# Reading an antibody interface on an XRE family regulator

The target is an XRE family transcriptional regulator from Enterobacterales, and the sequence used here may be a single domain of it. The site is mostly helical. It combines an arginine-rich stretch near the N terminus, a short loop, and a largely hydrophobic surface further along the chain.

Target sequence: MTGWHLRLWRRSMLWSRERAAAELGVSLRTYKSYENAEEIKRAVALATVTLSLTGMMPAFRSQQLSAERLLQLLGEMTESVSKEV

The binder is an antibody Fv, starting from: VH: QVQLQQSGPRLVRPSQTLSLTCAISGDSVSAKDRVWSWIRQSPSRGLEWLGRTRTFFYPFNDYAVSVKSRITVNPDTSRNQFTLQLNSVTPEDTALYYCARHGYFDPPGSLIAFAYWGQGTLVTVSS VL: QSALTQPASVSGSPGQSITISCTGTSSDIGKYNYVNWYQQHPDKAPKVLLYEVSKRPSGVSSRFSGSKSGNTASLTISGLQAEDQADYHCSSEADNFTTVFGGGTKLTVL

Folding the sequences together gives this model.
Amino acid sequence: MTGWHLRLWRRSMLWSRERAAAELGVSLRTYKSYENAEEIKRAVALATVTLSLTGMMPAFRSQQLSAERLLQLLGEMTESVSKEV
Amino acid sequence: QVQLQQSGPRLVRPSQTLSLTCAISGDSVSAKDRVWSWIRQSPSRGLEWLGRTRTFFYPFNDYAVSVKSRITVNPDTSRNQFTLQLNSVTPEDTALYYCARHGYFDPPGSLIAFAYWGQGTLVTVSS
Amino acid sequence: QSALTQPASVSGSPGQSITISCTGTSSDIGKYNYVNWYQQHPDKAPKVLLYEVSKRPSGVSSRFSGSKSGNTASLTISGLQAEDQADYHCSSEADNFTTVFGGGTKLTVL
């Protein structure tokens, strides 16, 4: 996962850099360095999956997604942090 | 420049579906990291955000609690537009409806604010 | 009922400063720095004045400033001018990816 992918992830969450730093438990300066890096730490990449799932849980509860659609979304999220490189 | 041009009916009968279209020029509805919303305005309720769609990596919509059982927002890549469908309308759905694109300010920030707005479509729900 | 509370109206004279409040809860304004302010003239779409509490888009006058404390955000307009007469709306992101607006404030320049 690159810093550019992390920036896109944050934007898809509708978060500021300040909020992303707070959710990851790092300083704003540290978070900005992540978005500018060629590659980010695997722990940070894996944390994006957890943060995404936590943010989506209310929509999952309210919209009654099909099992197939839910598996598709989960597959896309986990593949985004896969070490297939 | 980005422009949002709205179209749709001005009069809808109670219990019917309200359908509005927002045509986009100077941008792409399917562009990565774009977020598109519908907002309405009435004298009694003020501005009310209804819902948004995005096509990046987490491709599900967010809807306001007040309308989430009745609303659908869809992108249409082939026509470079996005649509609002609001089912089972009542006179309380009478409002001026806006489409909007989120974000992309100088200096940069989150995608929360509505940077570009359509011209508005006044919709009356009446018998 | 709007989710955020704004005064219905405020007034000021040219050259004065005025402040418009926007009060929410610990689940929106009190939790995140996602307060935005919009100016709306009659028969026009809203226009962004401020985003992320206090950030000003390029082209917006430095007479517009924003702050927040606890659950309350504030828009301050200094050096009031006749063209500032408009409606002003606050918004905030809330938990669960929702957006909420204030009821709006009509500013009259006397």

All structures here come from modelling, and each effect on binding is predicted from them rather than measured. Binder residues carry HC or LC for the heavy or light chain, and unprefixed residues belong to the target. Numbering is sequential along each chain. Each variant is made from, and compared with, the best design so far, called the working design.

## Heavy-chain loops CDR-H2 and CDR-H3

Variant 1 changes HC tyrosine 58 to alanine in CDR-H2 and is a poorer predicted binder. The tyrosine rests against Trp9, Ser52, Met56 and Met77 and hydrogen-bonds to Ser52. Alanine has neither the ring nor the hydroxyl, which probably explains the loss, although the variant's pose is too uncertain to show it.

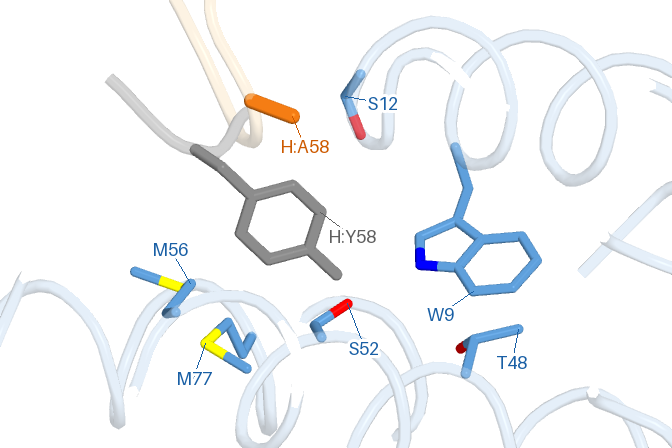
HC tyrosine 58 (gray, the old side chain) to alanine (orange, the new), with target residues including Trp9, Ser52, Met56 and Met77 in blue. Throughout, dashed lines are the polar contacts of just the one model drawn; the description keeps to bonds found in a majority of the models.

Variant 2, HC isoleucine 112 to methionine in CDR-H3, is also a poorer predicted binder. Isoleucine touches Leu14 in the target's short loop. Methionine is longer and more flexible, but it cannot be placed reliably, so the cause remains open.

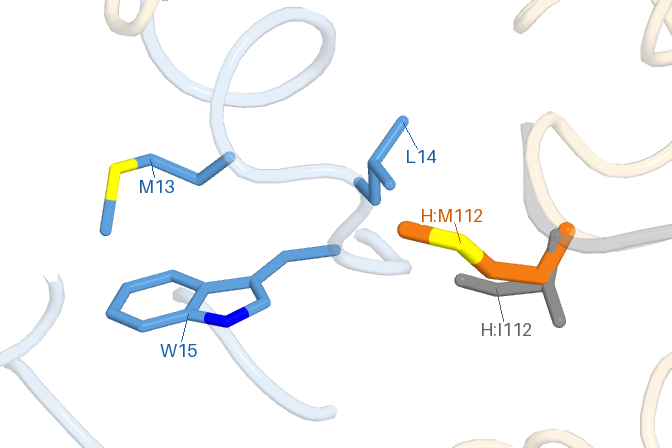
HC isoleucine 112 to methionine, laid onto the earlier pose beside Met13, Leu14 and Trp15.

Variant 3 changes HC proline 108 to aspartate, again in CDR-H3, and is a far better predicted binder. Proline has no steady partner on the target. Aspartate forms salt bridges with Arg7 and Arg17, lies against Arg17 and makes a backbone hydrogen bond to Arg10. Its negative charge appears well suited to this cluster of arginines.

The effects spread: HC Gly109 gains a backbone hydrogen bond to Arg10, HC Phe60 reaches Gln63 and Leu65, and LC Glu52 no longer sits near the like charge of Glu18. This variant becomes the working design.

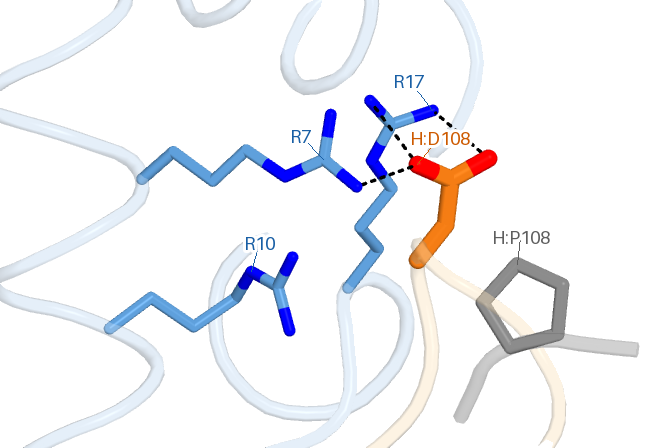
HC proline 108 to aspartate near Arg7, Arg10 and Arg17, with the old binder laid onto the new pose.

Variant 4 combines HC arginine 54 to valine in CDR-H2 with HC aspartate 108 to glutamate, giving a far poorer predicted binder. HC Arg54 hydrogen-bonds to the Ser12 backbone and touches Leu14, while HC Asp108 engages the arginine cluster. Neither replacement holds a steady contact. The pose shifts, and the salt bridge from HC Asp33 to Arg11 disappears too. Glutamate keeps the charge but adds a methylene, so reach may matter, though either mutation could be responsible.

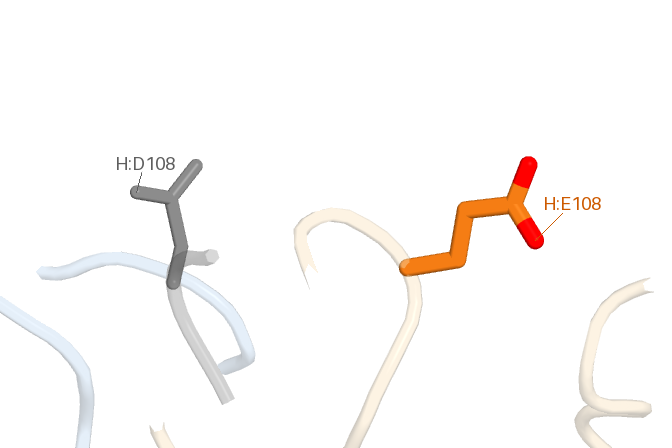
HC aspartate 108 to glutamate, with the old binder laid onto the new pose and no target residue close enough to draw.

## The N-terminal helix and the hydrophobic surface

Variant 5 pairs HC aspartate 33 to glutamate in CDR-H1 with HC isoleucine 112 to asparagine, and the result is a better predicted binder. Glutamate keeps the packing and salt bridge with Arg11 and also reaches Leu8. Asparagine only grazes Leu14, where isoleucine makes firmer contact, and LC Tyr32 gains a hydrogen bond to Arg19. The longer acid may fit the helix better, but the two contributions cannot be separated. Both mutations join HC Asp108 in the working design.

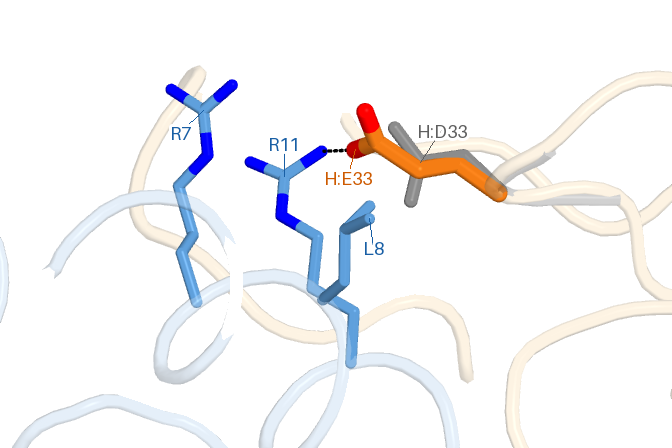
HC aspartate 33 to glutamate, with Arg7, Leu8 and Arg11.

In variant 6, HC phenylalanine 57 to arginine in CDR-H2 and LC tyrosine 32 to leucine in CDR-L1 yield a poorer predicted binder. Arginine keeps the ring's contacts with Leu8 and Trp9, adding a backbone hydrogen bond to Ser12 and a hydrogen bond to Ser80. Leucine still touches Arg19 but loses tyrosine's hydrogen bond to it. That loss, or the cost of placing a charge against nonpolar residues, may outweigh the new bonds.

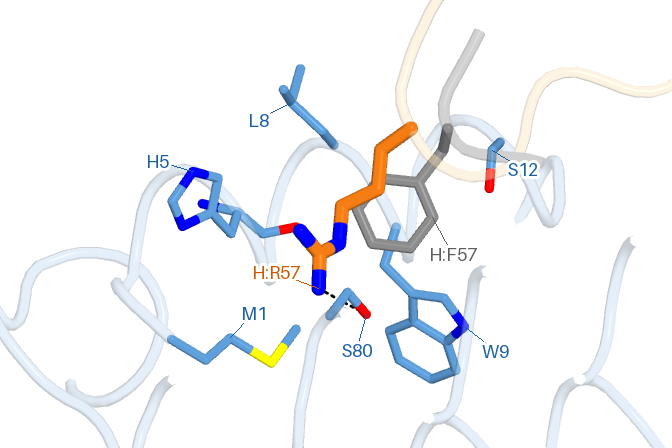
HC phenylalanine 57 to arginine, with Leu8, Trp9, Ser12 and Ser80.

Variant 7 changes HC phenylalanine 60 to valine in CDR-H2 and is a poorer predicted binder. The ring nestles among the target's Met56, Ala59, Phe60, Gln63, Leu65 and Leu73, whereas valine reaches only Met56. Being hydrophobic is apparently not enough here, since the side chain must also span the patch.

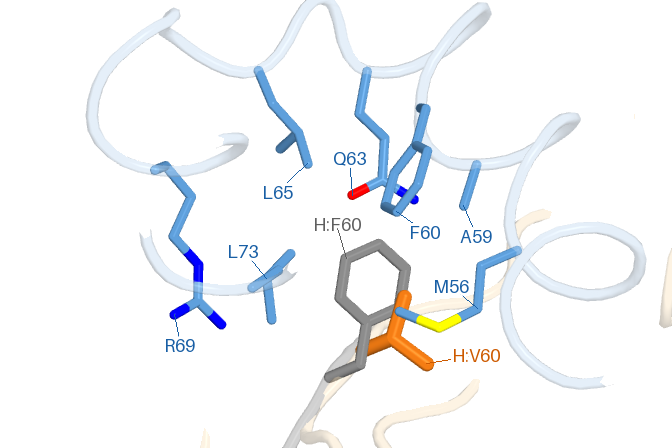
HC phenylalanine 60 to valine, with the target's Met56, Ala59, Phe60, Gln63, Leu65 and Leu73.

Variant 8, HC glutamate 33 to glycine, is a poorer predicted binder. Without a side chain, the position loses its salt bridge to Arg11 and only brushes Leu8, Arg11 and Ser12. HC Phe56 also loses contact with Arg11 and Ser12, and HC Phe57 with Leu8. This single mutation supports a role for the glutamate side chain, though it does not rank glutamate against aspartate.

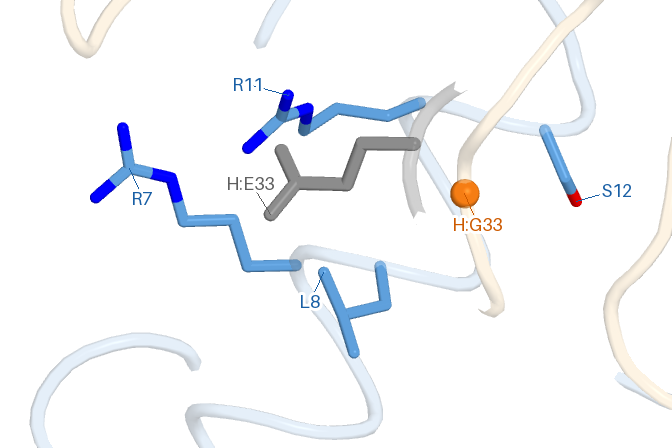
HC glutamate 33 to glycine, with Arg7, Leu8, Arg11 and Ser12.

Variant 9 carries HC phenylalanine 57 to histidine and, in CDR-L3, LC glutamate 93 to tryptophan. It is a far poorer predicted binder. Histidine gives up the packing against Leu8 and Trp9 for glancing contacts with His5, Glu76 and Ser80. Tryptophan settles against Leu14, which glutamate hardly reaches, while HC Arg54 loses its own contact there. A more polar ring may suit the helix less well, or the bulky tryptophan may disturb its surroundings.

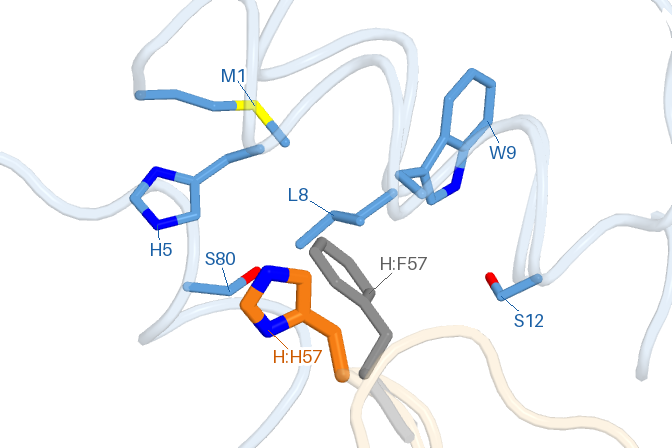
HC phenylalanine 57 to histidine, with His5, Leu8, Trp9 and Ser80.

## Around the target's short loop

Variant 10 changes HC glycine 109 to aspartate in CDR-H3 and LC tyrosine 34 to arginine in CDR-L1, leaving predicted binding about the same. Aspartate retains the backbone hydrogen bond to Arg10 and adds both a backbone hydrogen bond and a salt bridge to Arg11. On the light chain, tyrosine's packing against Ser16 and Arg19 and its bond to the Ser16 backbone give way to a positive charge near Arg19. A gain and a loss may cancel, but neither is tested alone. Neither mutation is kept.

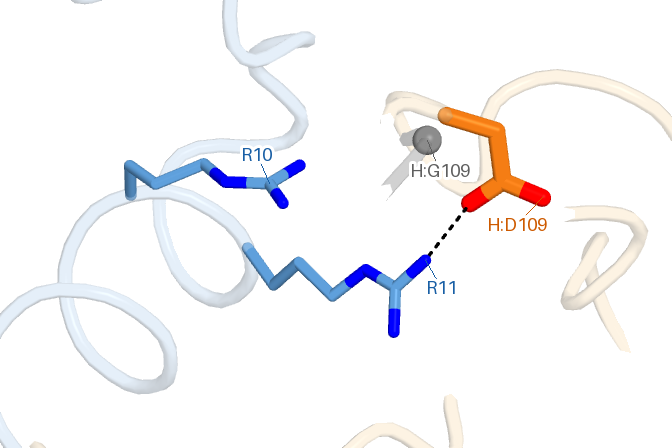
HC glycine 109 to aspartate, with Arg10 and Arg11.

Variant 11, with LC tyrosine 34 to tryptophan and LC phenylalanine 97 to tryptophan in CDR-L3, is a comparable predicted binder. LC Trp34 stays against Arg19 but loses the contacts with Ser16. LC Trp97 covers Met13, Gly55 and Met56, just as phenylalanine does. The larger rings seem tolerated together without finding new partners, and the working design is unchanged.

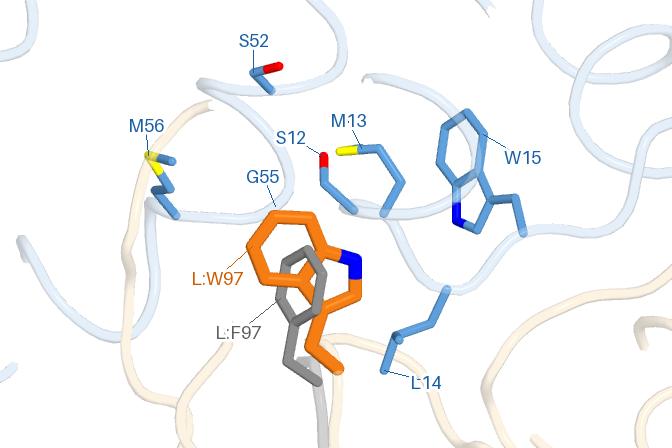
LC phenylalanine 97 to tryptophan, with Met13, Gly55, Met56 and neighboring target residues.

## CDR-H1 and CDR-H2 against the helices

Variant 12 changes HC lysine 32 to histidine in CDR-H1 and HC phenylalanine 56 to methionine in CDR-H2, producing a poorer predicted binder. Histidine touches Trp4 as lysine does, and methionine preserves the ring's contacts with Arg11 and Ser12. HC Glu33 even gains a salt bridge to Arg7. The contacts do not explain this result.

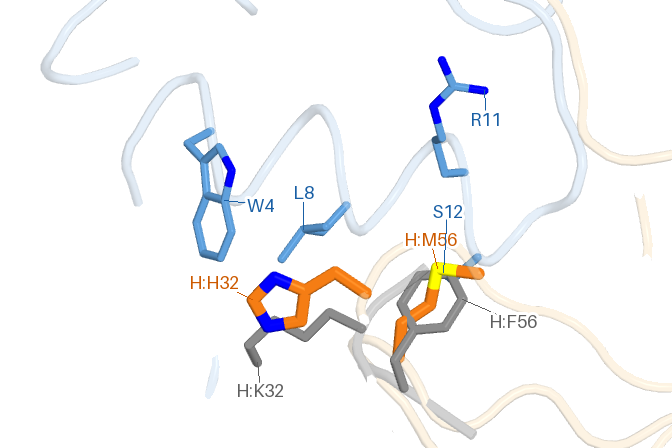
HC phenylalanine 56 to methionine and HC lysine 32 to histidine, with Trp4, Leu8, Arg11 and Ser12.

Variant 13, HC phenylalanine 60 to glycine, is a far poorer predicted binder. All of the ring's packing vanishes, leaving only a faint contact with Arg69. Nearby, HC Tyr58 loses its contacts with Glu76 and Ser80, including the hydrogen bond to Ser80. The drop is larger than with valine, as expected if coverage of this patch matters. Glycine may also loosen the loop.

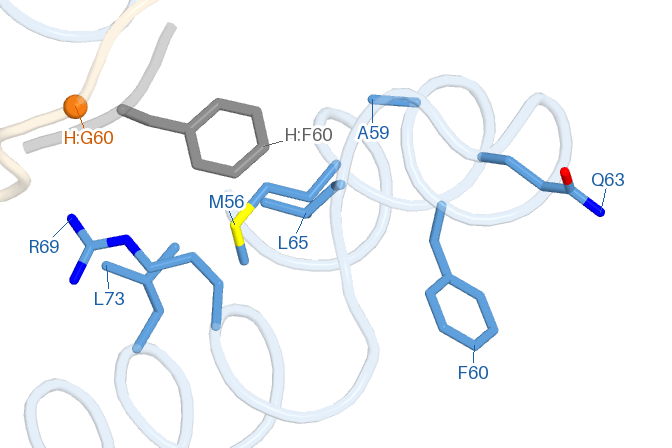
HC phenylalanine 60 to glycine, with the target's Met56, Phe60, Leu65, Arg69 and Leu73.

Variant 14 changes HC phenylalanine 57 to leucine and is a poorer predicted binder. Leucine keeps Trp9 but exchanges Leu8 for Ser12, and LC Tyr32 loses its hydrogen bond to Arg19. Unlike the earlier mutations at this position, this one stands alone. It suggests that a flat aromatic ring fits Leu8 and Trp9 better than a branched aliphatic group does.

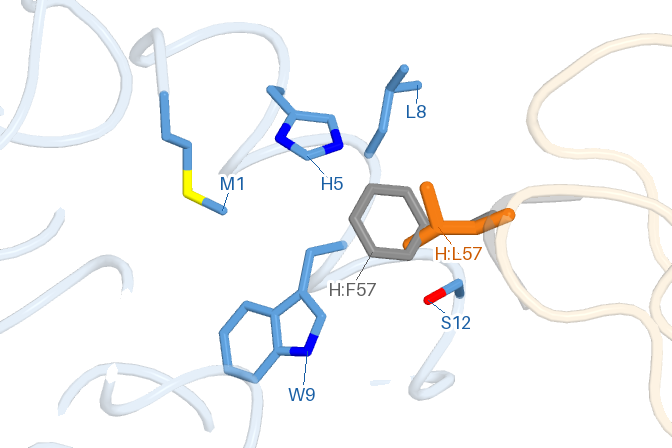
HC phenylalanine 57 to leucine, with Leu8, Trp9 and Ser12.

With HC proline 59 to serine in CDR-H2, variant 15 is about as good a predicted binder as the working design. Serine keeps the backbone hydrogen bond to Arg69 and adds backbone and side-chain hydrogen bonds to Glu76. Such bonds replace ones to water, and removing proline frees the backbone, so the net benefit may be negligible. Proline is retained.

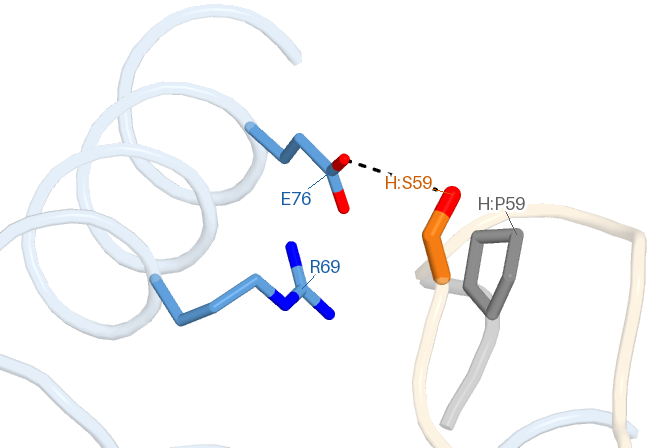
HC proline 59 to serine, with Arg69 and Glu76.

Variant 16 joins HC phenylalanine 60 to isoleucine with HC asparagine 61 to leucine, and it is a far poorer predicted binder. Isoleucine finds no lasting contact on the patch that the ring covers. Leucine loses asparagine's backbone hydrogen bond to Gln63 and merely skims Gln64, while HC Tyr58 lets go of Ser80. The result fits the other losses of HC Phe60, although the second mutation may contribute.

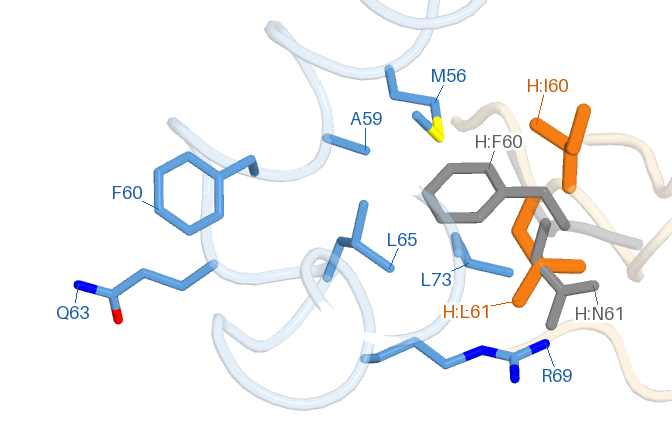
HC phenylalanine 60 to isoleucine and HC asparagine 61 to leucine, with Met56, Ala59, Gln63, Leu65 and Leu73.

## The light-chain rim

Variant 17 changes LC asparagine 33 to glutamine in CDR-L1, and predicted binding is essentially unchanged. Asparagine scarcely reaches Glu18, and glutamine has no consistent partner. Exchanging one amide for another probably matters little at such a peripheral position. The mutation is not carried forward.

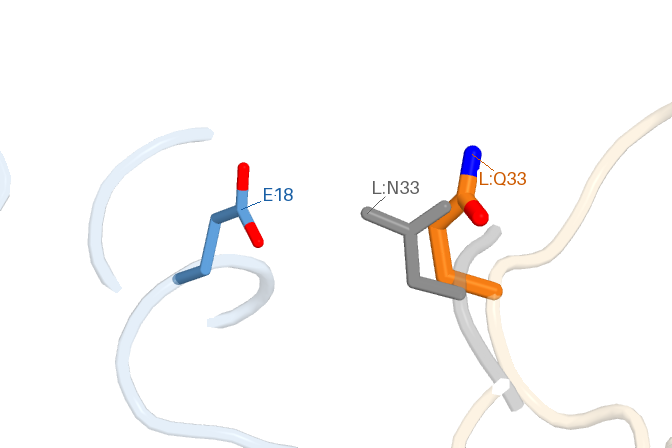
LC asparagine 33 to glutamine, with Glu18.

## What the target wants from a binder

The best design overall is variant 5, a far better predicted binder than the start, with a confidently modelled interface. It carries HC aspartate 33 to glutamate, HC proline 108 to aspartate and HC isoleucine 112 to asparagine.

Final sequence: VH: QVQLQQSGPRLVRPSQTLSLTCAISGDSVSAKERVWSWIRQSPSRGLEWLGRTRTFFYPFNDYAVSVKSRITVNPDTSRNQFTLQLNSVTPEDTALYYCARHGYFDPDGSLNAFAYWGQGTLVTVSS VL: QSALTQPASVSGSPGQSITISCTGTSSDIGKYNYVNWYQQHPDKAPKVLLYEVSKRPSGVSSRFSGSKSGNTASLTISGLQAEDQADYHCSSEADNFTTVFGGGTKLTVL

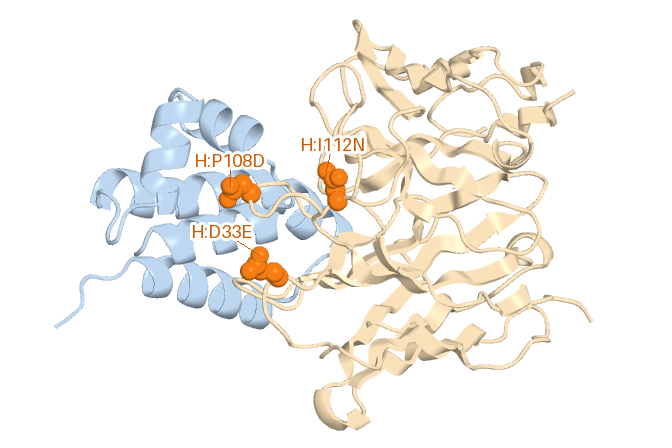
The final complex, with the target in pale blue, the binder in pale orange and side chains that differ from the start as orange spheres.

The predictions favor acidic side chains facing the target's arginines. Aspartate at HC 108 gives the clearest gain and pairs with Arg17 in the final model, while glutamate at HC 33 pairs with Arg11. Backbone hydrogen bonds from CDR-H3 to Arg10 and Arg11 accompany these charges. Asparagine at HC 112 has support only in combination with HC Glu33.

They also favor aromatic side chains in CDR-H2: phenylalanine at HC 57 against Leu8 and Trp9, tyrosine at HC 58 against Ser52, Met77 and Ser80, and phenylalanine at HC 60 across the patch around Met56, Leu65 and Leu73. There is more latitude for serine at HC 59, glutamine at LC 33, and paired tryptophans at LC 34 and 97.

The predictions argue against shrinking those CDR-H2 rings, removing the side chain at HC 33, or placing methionine at HC 112. Paired mutations warn, less specifically, against polar replacements at HC 57, against altering HC Arg54 and HC Asp108 together, and against altering HC Lys32 and HC Phe56 together. Extra hydrogen bonds alone do not ensure a better predicted binder, and the favored design combines well-placed negative charges with intact aromatic packing.